# A minibinder against a nucleotidyl transferase domain

The starting design was a 76-residue minibinder, and its model settled into no reliable position on the target, a polymerase nucleotidyl transferase domain-containing protein from unclassified Candidatus Saccharibacteria.

Target sequence: MEHGYYHVHEWTPALKQTGDELVAKIQGVAPELEVLFMGAAALGLPGKNDIDLDILCSTDDIKHYTSILESVLGTPHSLSDEMAVWSYVQDGVEIDCILSDPARPDSHVPKQKKVFEKLKTNPELREQYRKLKYECDGLPYEQYEAQKKAFLQEVEAL

Starting binder: MKYVDYRIPMKGDISQVQIRILKEDADDPKVKEIIKEVKKYLRSEDHDNIEEALKYFAELFEKHGFPVEIELITEI

Folding the sequences together gives this model.
């Protein structure tokens, strides 16, 4: 509950660089995998000072790549057969990496990519999202997430 | 690591549900049963009243003595 307040952090080049470096480390041990750098850091927007990555493979390969990625990301926090998730904090930066199969019917990745591309190519939408994030600064986290979800659903529909 | 996370996709939604539970509870058959119920709900065609459903599941964990955090996460 007290950890449930949203605090906006300004975007910095150093945050983007941290994400780029992590992508490179992942590709260093798994060069055949597609890695998507998503989220506010990739869009140049303020946010939770976090790095959001999707690492893509087939469902059959999840356990194999989870084992390989432990050398870079450590032990995953997720126990799902369909997905491995690493969620941790390093030097004040929240890291969230999801290893998953984008071909699964329940995958978040196709919609995430669609919304991300619309934000990436539309400065007016990015500015609306930036304004929303600043306006939510200091709100309970669940209120921020509700507004975020509503906005992203509108973006997806465009 | 004191906790383990279950990150569960929601069919037809960009968001995911994260369930954080104590590592010592993760192998309990009742925890596994509740997680299976959560997965069944989230993989169904209809997620009406997601906030009420997550409240219900959190209460179910707590009722059986399993401290839990459940939240919606959208990675954008």

All structures and outcomes here came from computed predictions of the interface, with no affinity measured. Each round altered the baseline, meaning the best design up to that point.

## The binder's C-terminal end

The first round changed leucine 72 to isoleucine in the binder's third strand, and the variant was predicted to bind about as well as the baseline. Neither version docked convincingly, so there were no contacts to compare, and leucine stayed.

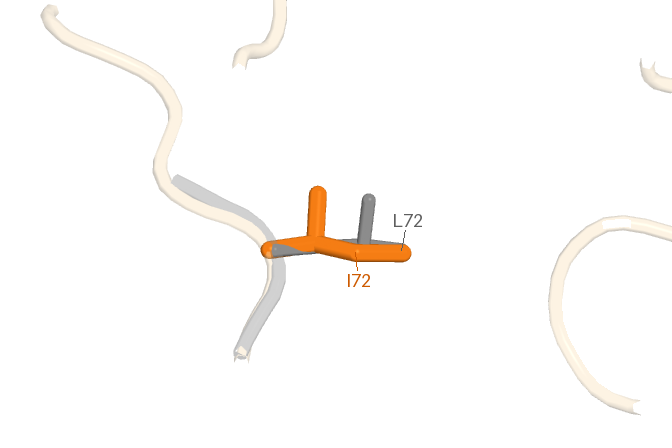
Leucine 72 to isoleucine, with the old side chain gray and the new one orange; target residues, blue in these close-ups, are too distant to appear. Here and below, any dashes link polar atoms that lie close in one sampled model; the text follows the consensus of the predictions, so the two can differ.

Swapping isoleucine 76 to arginine, at the binder's very end, was expected to lower affinity. This exchanged a hydrophobic side chain for a charged one, but with neither design reliably placed, contacts could not explain the loss. Isoleucine remained.

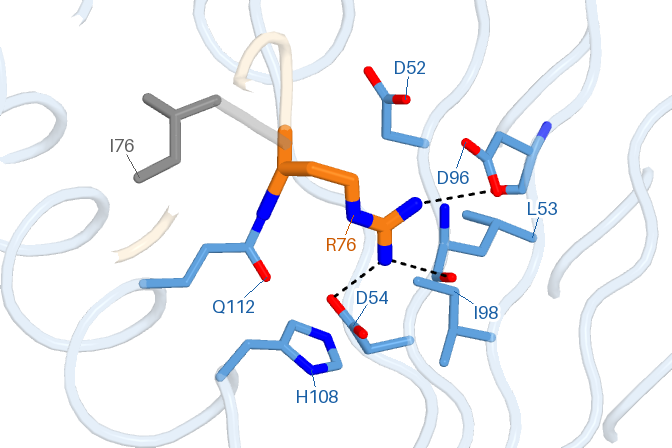
Isoleucine 76 to arginine, with target residues including Asp52, Asp54 and Gln112.

With glutamate 75 to glutamine, in the same terminal loop, predicted binding went up sharply. The binder now took a definite position. Its Gln75 packed against the target's Asp52 and Ile98, hydrogen-bonded to the side chain and backbone of Asp96, and bonded through its own backbone to Gln112. Glutamate had probably been repelled by these aspartates, whereas a neutral amide could donate hydrogen bonds to them. This design became the baseline.

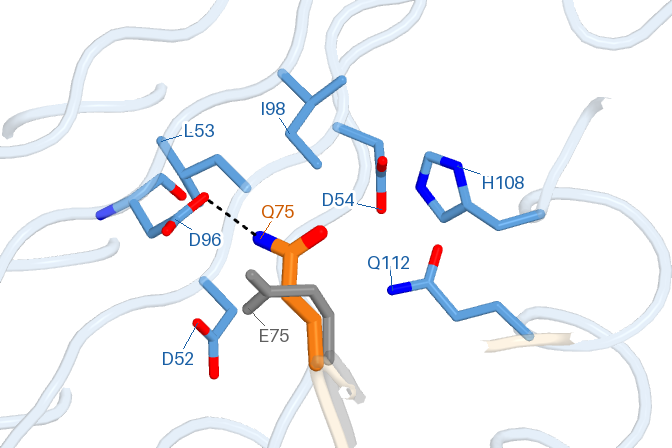
Glutamate 75 to glutamine, among the target's Asp52, Asp54, Asp96, Ile98 and Gln112.

## Around the target's Asp96 and His108

In the variant combining arginine 7 to glutamate with glutamate 71 to leucine, the modelled interaction was greatly weakened. Arg7, in the binder's first strand, had formed a salt bridge with the target's Asp96 and rested on Met83 and Val85, while Glu71, in the third, had only grazed the target's His3. Afterwards the binder had no dependable position. Charge reversal beside Asp96 was the likelier cause, though it was not isolated. Both swaps were dropped.

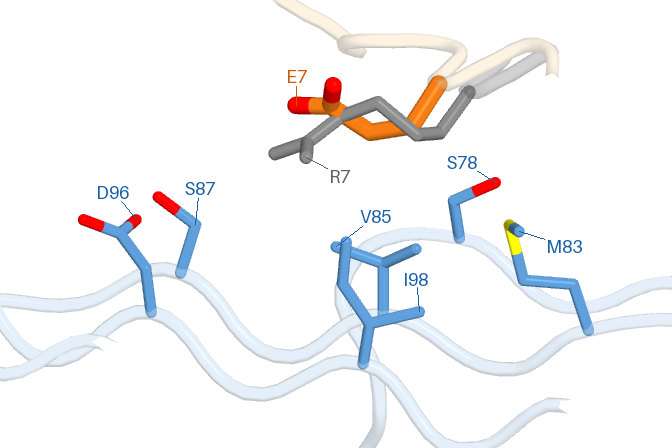
Arginine 7 to glutamate, with the target's Met83, Val85 and Asp96.

Pairing glutamine 16 to serine with glutamine 75 to lysine gave a much weaker predicted binder than the baseline. In the second strand, the short serine hardly reached the target's His108, on which Gln16 had packed. Lys75 formed salt bridges with the target's Asp54 and Asp96, but the binder's Arg7 and Ser15 lost hydrogen bonds to Ser78 and Lys149. New charge pairs thus did not guarantee a gain, although either swap could have done the damage. Neither was kept.

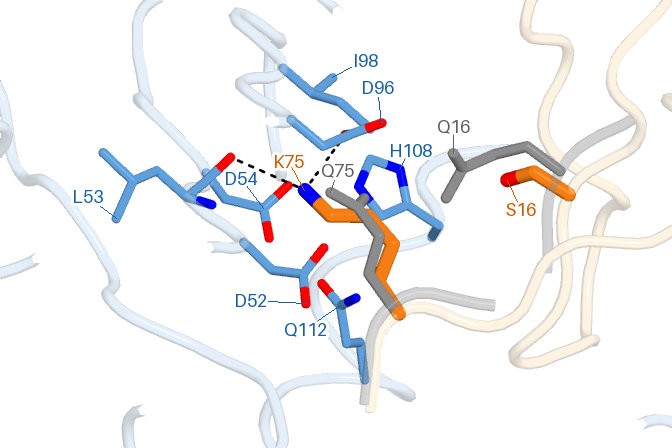
Glutamine 75 to lysine and glutamine 16 to serine, with the target's Asp54, Asp96 and His108.

Changing aspartate 13 to threonine and glutamine 16 to leucine was expected to raise affinity. Binder loop residue 13 gave up a salt bridge with the target's Lys149 for light contact with Ser107, His108 and Lys111. Leu16 still lay against the target's His108 and also reached Met83 and Ile98, nonpolar neighbours well suited to leucine. That packing may have outweighed the lost bridge, but the credit belonged to the pair, which entered the baseline.

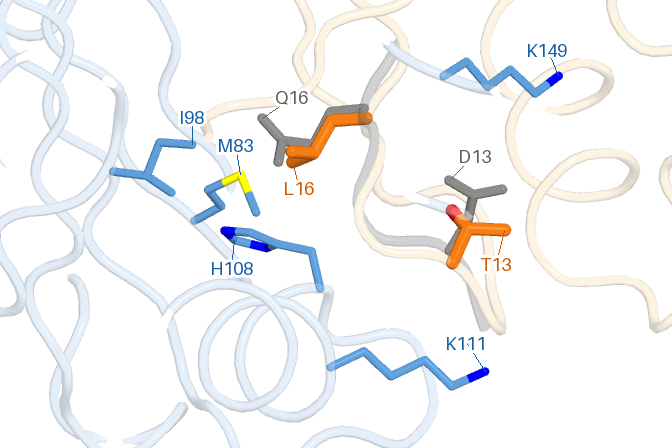
Glutamine 16 to leucine and aspartate 13 to threonine, with the target's Met83, Ile98, His108 and Lys149.

With glycine 12 to glutamine and leucine 16 to tyrosine, predicted binding fell steeply. The binder's Gly12, in a loop, had made a backbone hydrogen bond to the target's Lys111, and Leu16 had packed on Met83, Ile98 and His108. The variant could no longer be placed reliably and was discarded. Both swaps added bulk, so either might have crowded the interface.

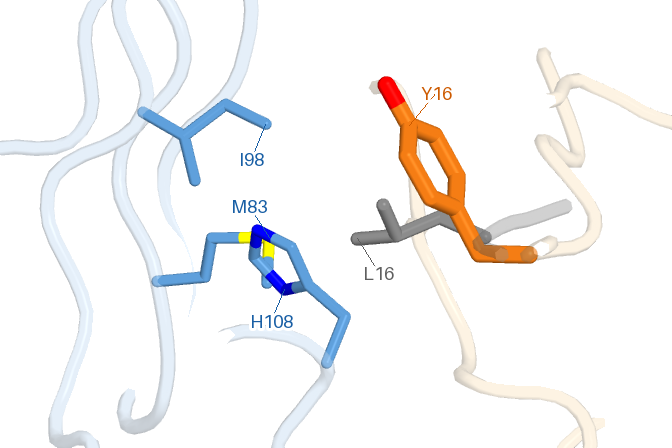
Leucine 16 to tyrosine, with the target's Met83, Ile98 and His108.

## Along the binder's strands

In the tyrosine 6 to phenylalanine variant, the computed interaction was essentially preserved. Either ring in this first-strand position merely brushed the target's Ser78, suggesting that the hydroxyl contributed little. The baseline kept tyrosine.

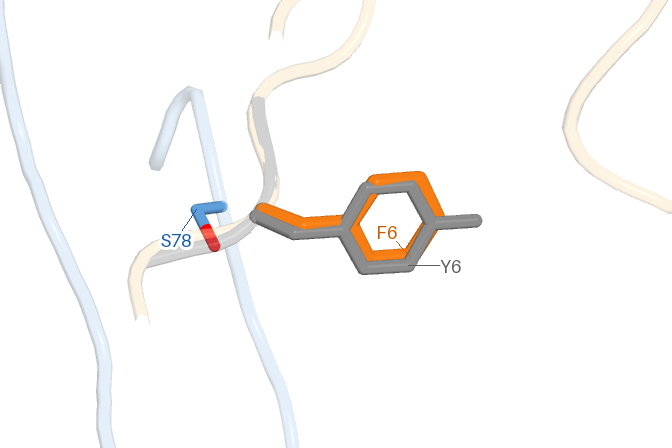
Tyrosine 6 to phenylalanine, beside the target's Ser78.

Proline 9 to methionine, farther along that strand, gave a binder predicted to be about as effective as the baseline. The longer side chain retained proline's packing on the target's Met83 and Asp106 and added Arg104. The extra reach brought no clear benefit, and proline stayed.

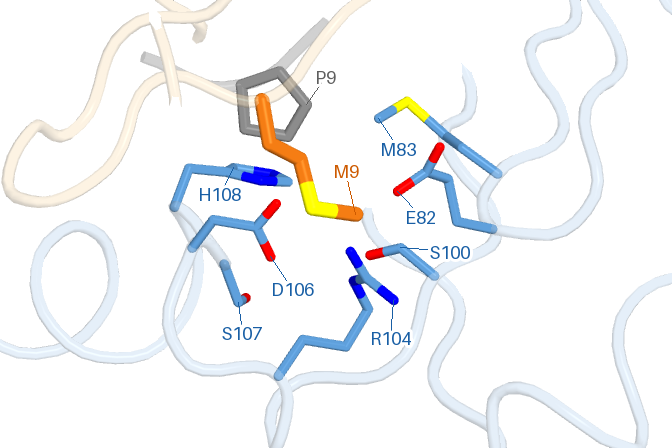
Proline 9 to methionine, with the target's Met83, Arg104 and Asp106.

Swapping threonine 13 to asparagine and glutamate 69 to methionine was expected to leave affinity roughly intact. Asn13, another small polar residue, still grazed the target's His108 and Lys111. In the binder's third strand, Met69 packed on the target's Met1 and His3, where glutamate had held no lasting contact. Packing on a chain end, which is often mobile, may have been worth little. The baseline stood.

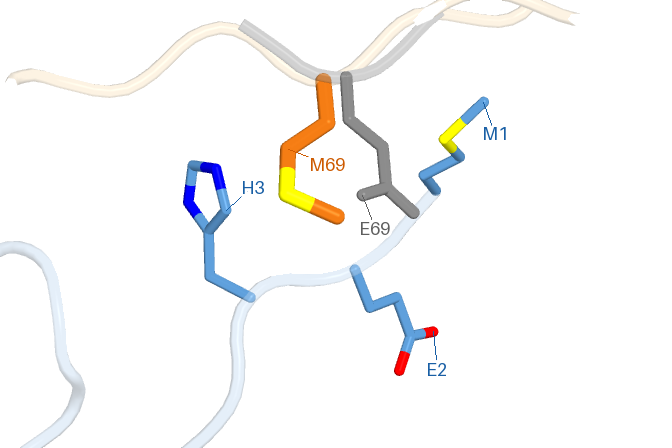
Glutamate 69 to methionine, near the target's Met1, Glu2 and His3.

With leucine 16 to isoleucine and arginine 43 to asparagine, predicted binding dropped a long way. Arg43, in the binder's first helix, had formed salt bridges with the target's Glu82 and Asp106, despite the like charge of nearby Arg104. Asparagine could not replace those charge pairs, and isoleucine, branched nearer the backbone, may have fitted poorly against the target's Met83, Ile98 and His108. The variant had no trustworthy placement to distinguish these causes and was set aside.

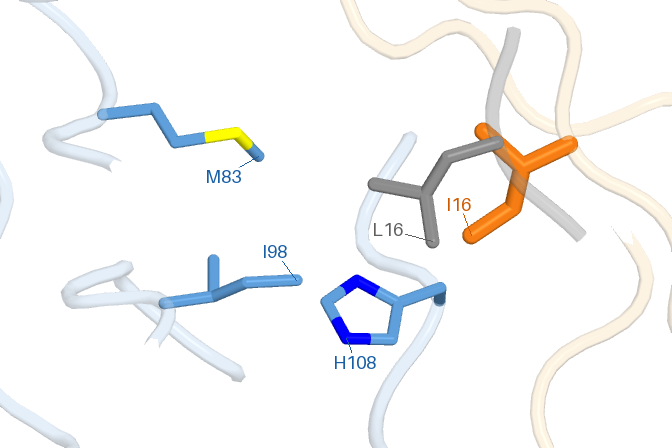
Leucine 16 to isoleucine, with the target's Met83, Ile98 and His108.

In the variant carrying glutamate 69 to asparagine alone, the modelled interaction was largely unchanged. Neither side chain touched the target consistently, which fitted a peripheral role for this binder position. Glutamate was retained.

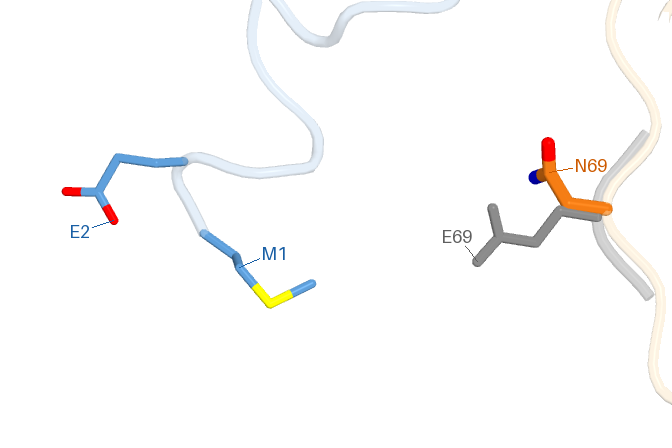
Glutamate 69 to asparagine, with the target's Met1 and Glu2.

## Near the target's helices and His77

As a variant of the baseline, glycine 12 to glutamate was a far weaker predicted binder. The backbone bond to the target's Lys111 survived, but the binder's Leu16 and Gln75 both lost their packing on Ile98. The loop may have needed glycine's small size or unusual backbone freedom, which would also fit the earlier result with glutamine. Glycine stayed.

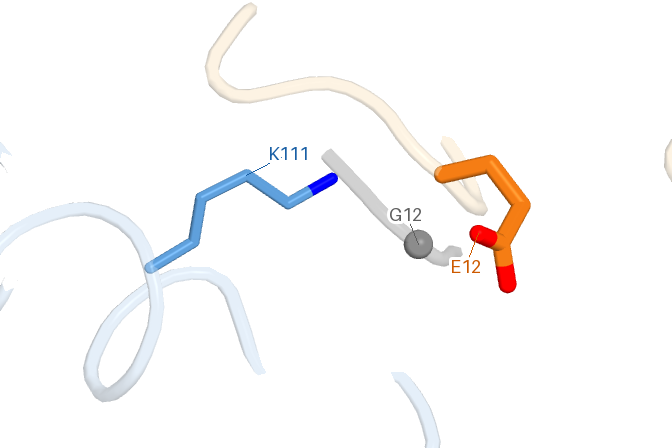
Glycine 12 to glutamate, beside the target's Lys111.

Changing isoleucine 14 to leucine and serine 15 to phenylalanine was expected to increase affinity. Leu14, in the binder's loop, kept contact with the target's Lys111, Gln112 and Leu152 and added Val115. In the second strand, Ser15 had only skimmed the target's His108, whereas Phe15 lay against Lys149 and Gln153, whose long side chains can support a ring. Meanwhile the binder's Gln75 traded its bond to Asp96 for bonds to the backbones of Gly39 and Leu53. Broader packing on the target's helices plausibly explained the gain, and both swaps joined the baseline.

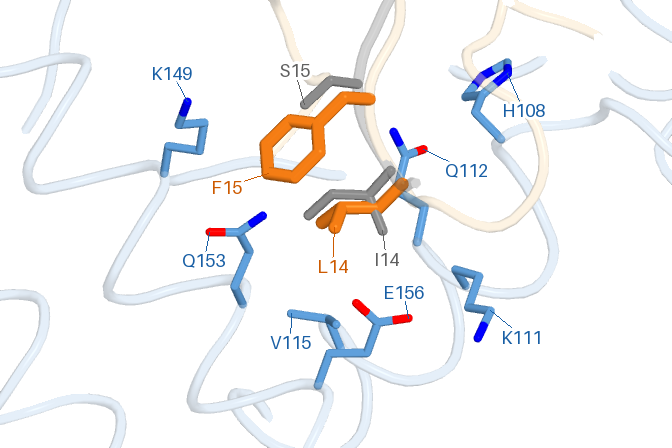
Isoleucine 14 to leucine and serine 15 to phenylalanine, with the target's Val115, Lys149 and Gln153.

With arginine 20 to isoleucine, in the second strand, predicted binding went up. Arginine had scarcely touched the target's His77, and isoleucine made no persistent contact, so the effect was probably indirect, perhaps reflecting isoleucine's preference for strands. The binder's Asp5 now met His77 backbone to backbone, Val4 packed on Ser78, and the backbone of Leu72 bonded to Lys149, although Leu16 left Met83. The swap was carried forward.

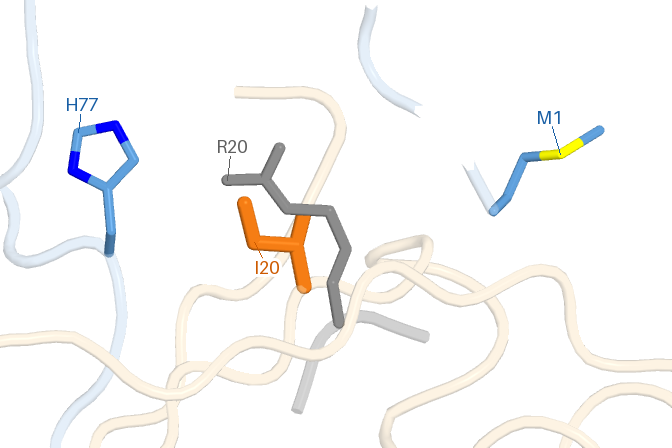
Arginine 20 to isoleucine, with the target's Met1 and His77.

In the variant with arginine 7 to tyrosine and threonine 13 to glutamate, the predicted interaction was severely weakened. Tyr7 packed on the target's Ser78 and Val85 but lacked the salt bridge to Asp96, and the backbone bond between the binder's Asp5 and the target's His77 disappeared. Glu13 only brushed the target's Lys111. Losing arginine was again the likelier cause, though unproven, and the baseline stood.

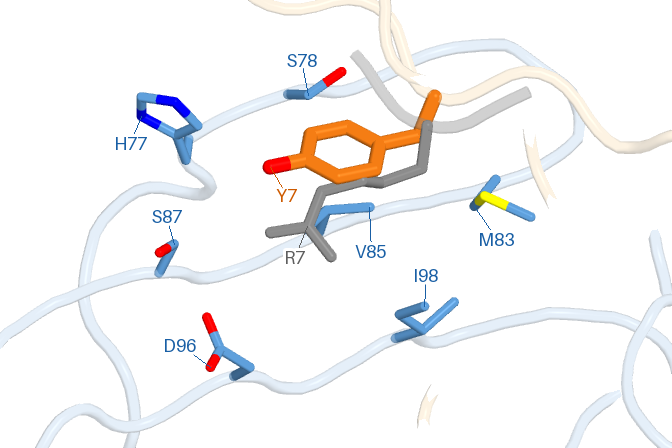
Arginine 7 to tyrosine, with the target's Ser78, Val85 and Asp96.

Glycine 12 to alanine together with leucine 14 to threonine gave a weaker predicted binder. Ala12 lightly touched the target's Glu156 as well as Lys111, while the shorter, more polar Thr14 lost Leu152. Reduced hydrophobic packing, the loss of glycine, or both could have been responsible. Neither swap was adopted.

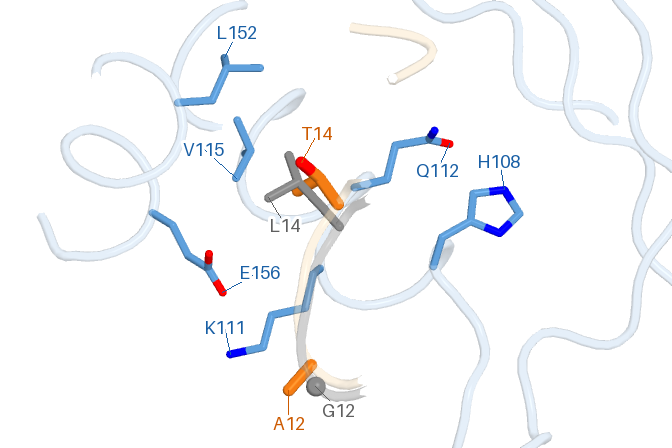
Leucine 14 to threonine and glycine 12 to alanine, with the target's Lys111, Val115, Leu152 and Glu156.

## The whole interface

The best design carried Thr13, Leu14, Phe15, Leu16, Ile20 and Gln75. It had a confidently modelled interface and was predicted to bind far better than the start.

Final binder: MKYVDYRIPMKGTLFLVQIIILKEDADDPKVKEIIKEVKKYLRSEDHDNIEEALKYFAELFEKHGFPVEIELITQI

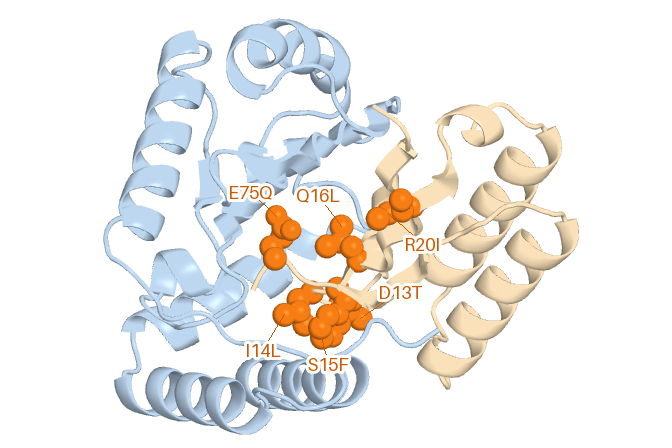
The final complex, with the target pale blue, the binder pale orange and side chains that differ from the start as orange spheres.

The predictions favored a neutral amide at binder position 75, beside the target's Asp52 and Ile98. They favored keeping arginine at 7 to pair with the target's Asp96, and at 43 for Glu82 and Asp106, though each was replaced only alongside another swap.

Hydrophobic side chains carried much of the rest: Leu14 and Ile76 on the target's Val115 and Leu152, Phe15 on Lys149 and Gln153, and Leu16 on His108. Isoleucine at 20 seemed to support the first strand's backbone contact with the target's His77 from a distance.

The models argued against glutamate at binder positions 12 and 75 and arginine at 76. Less directly, they discouraged other replacements for Gly12 or Leu16, threonine at 14 and lysine at 75. Positions 6, 9 and 69 tolerated the swaps tried but offered no predicted gain.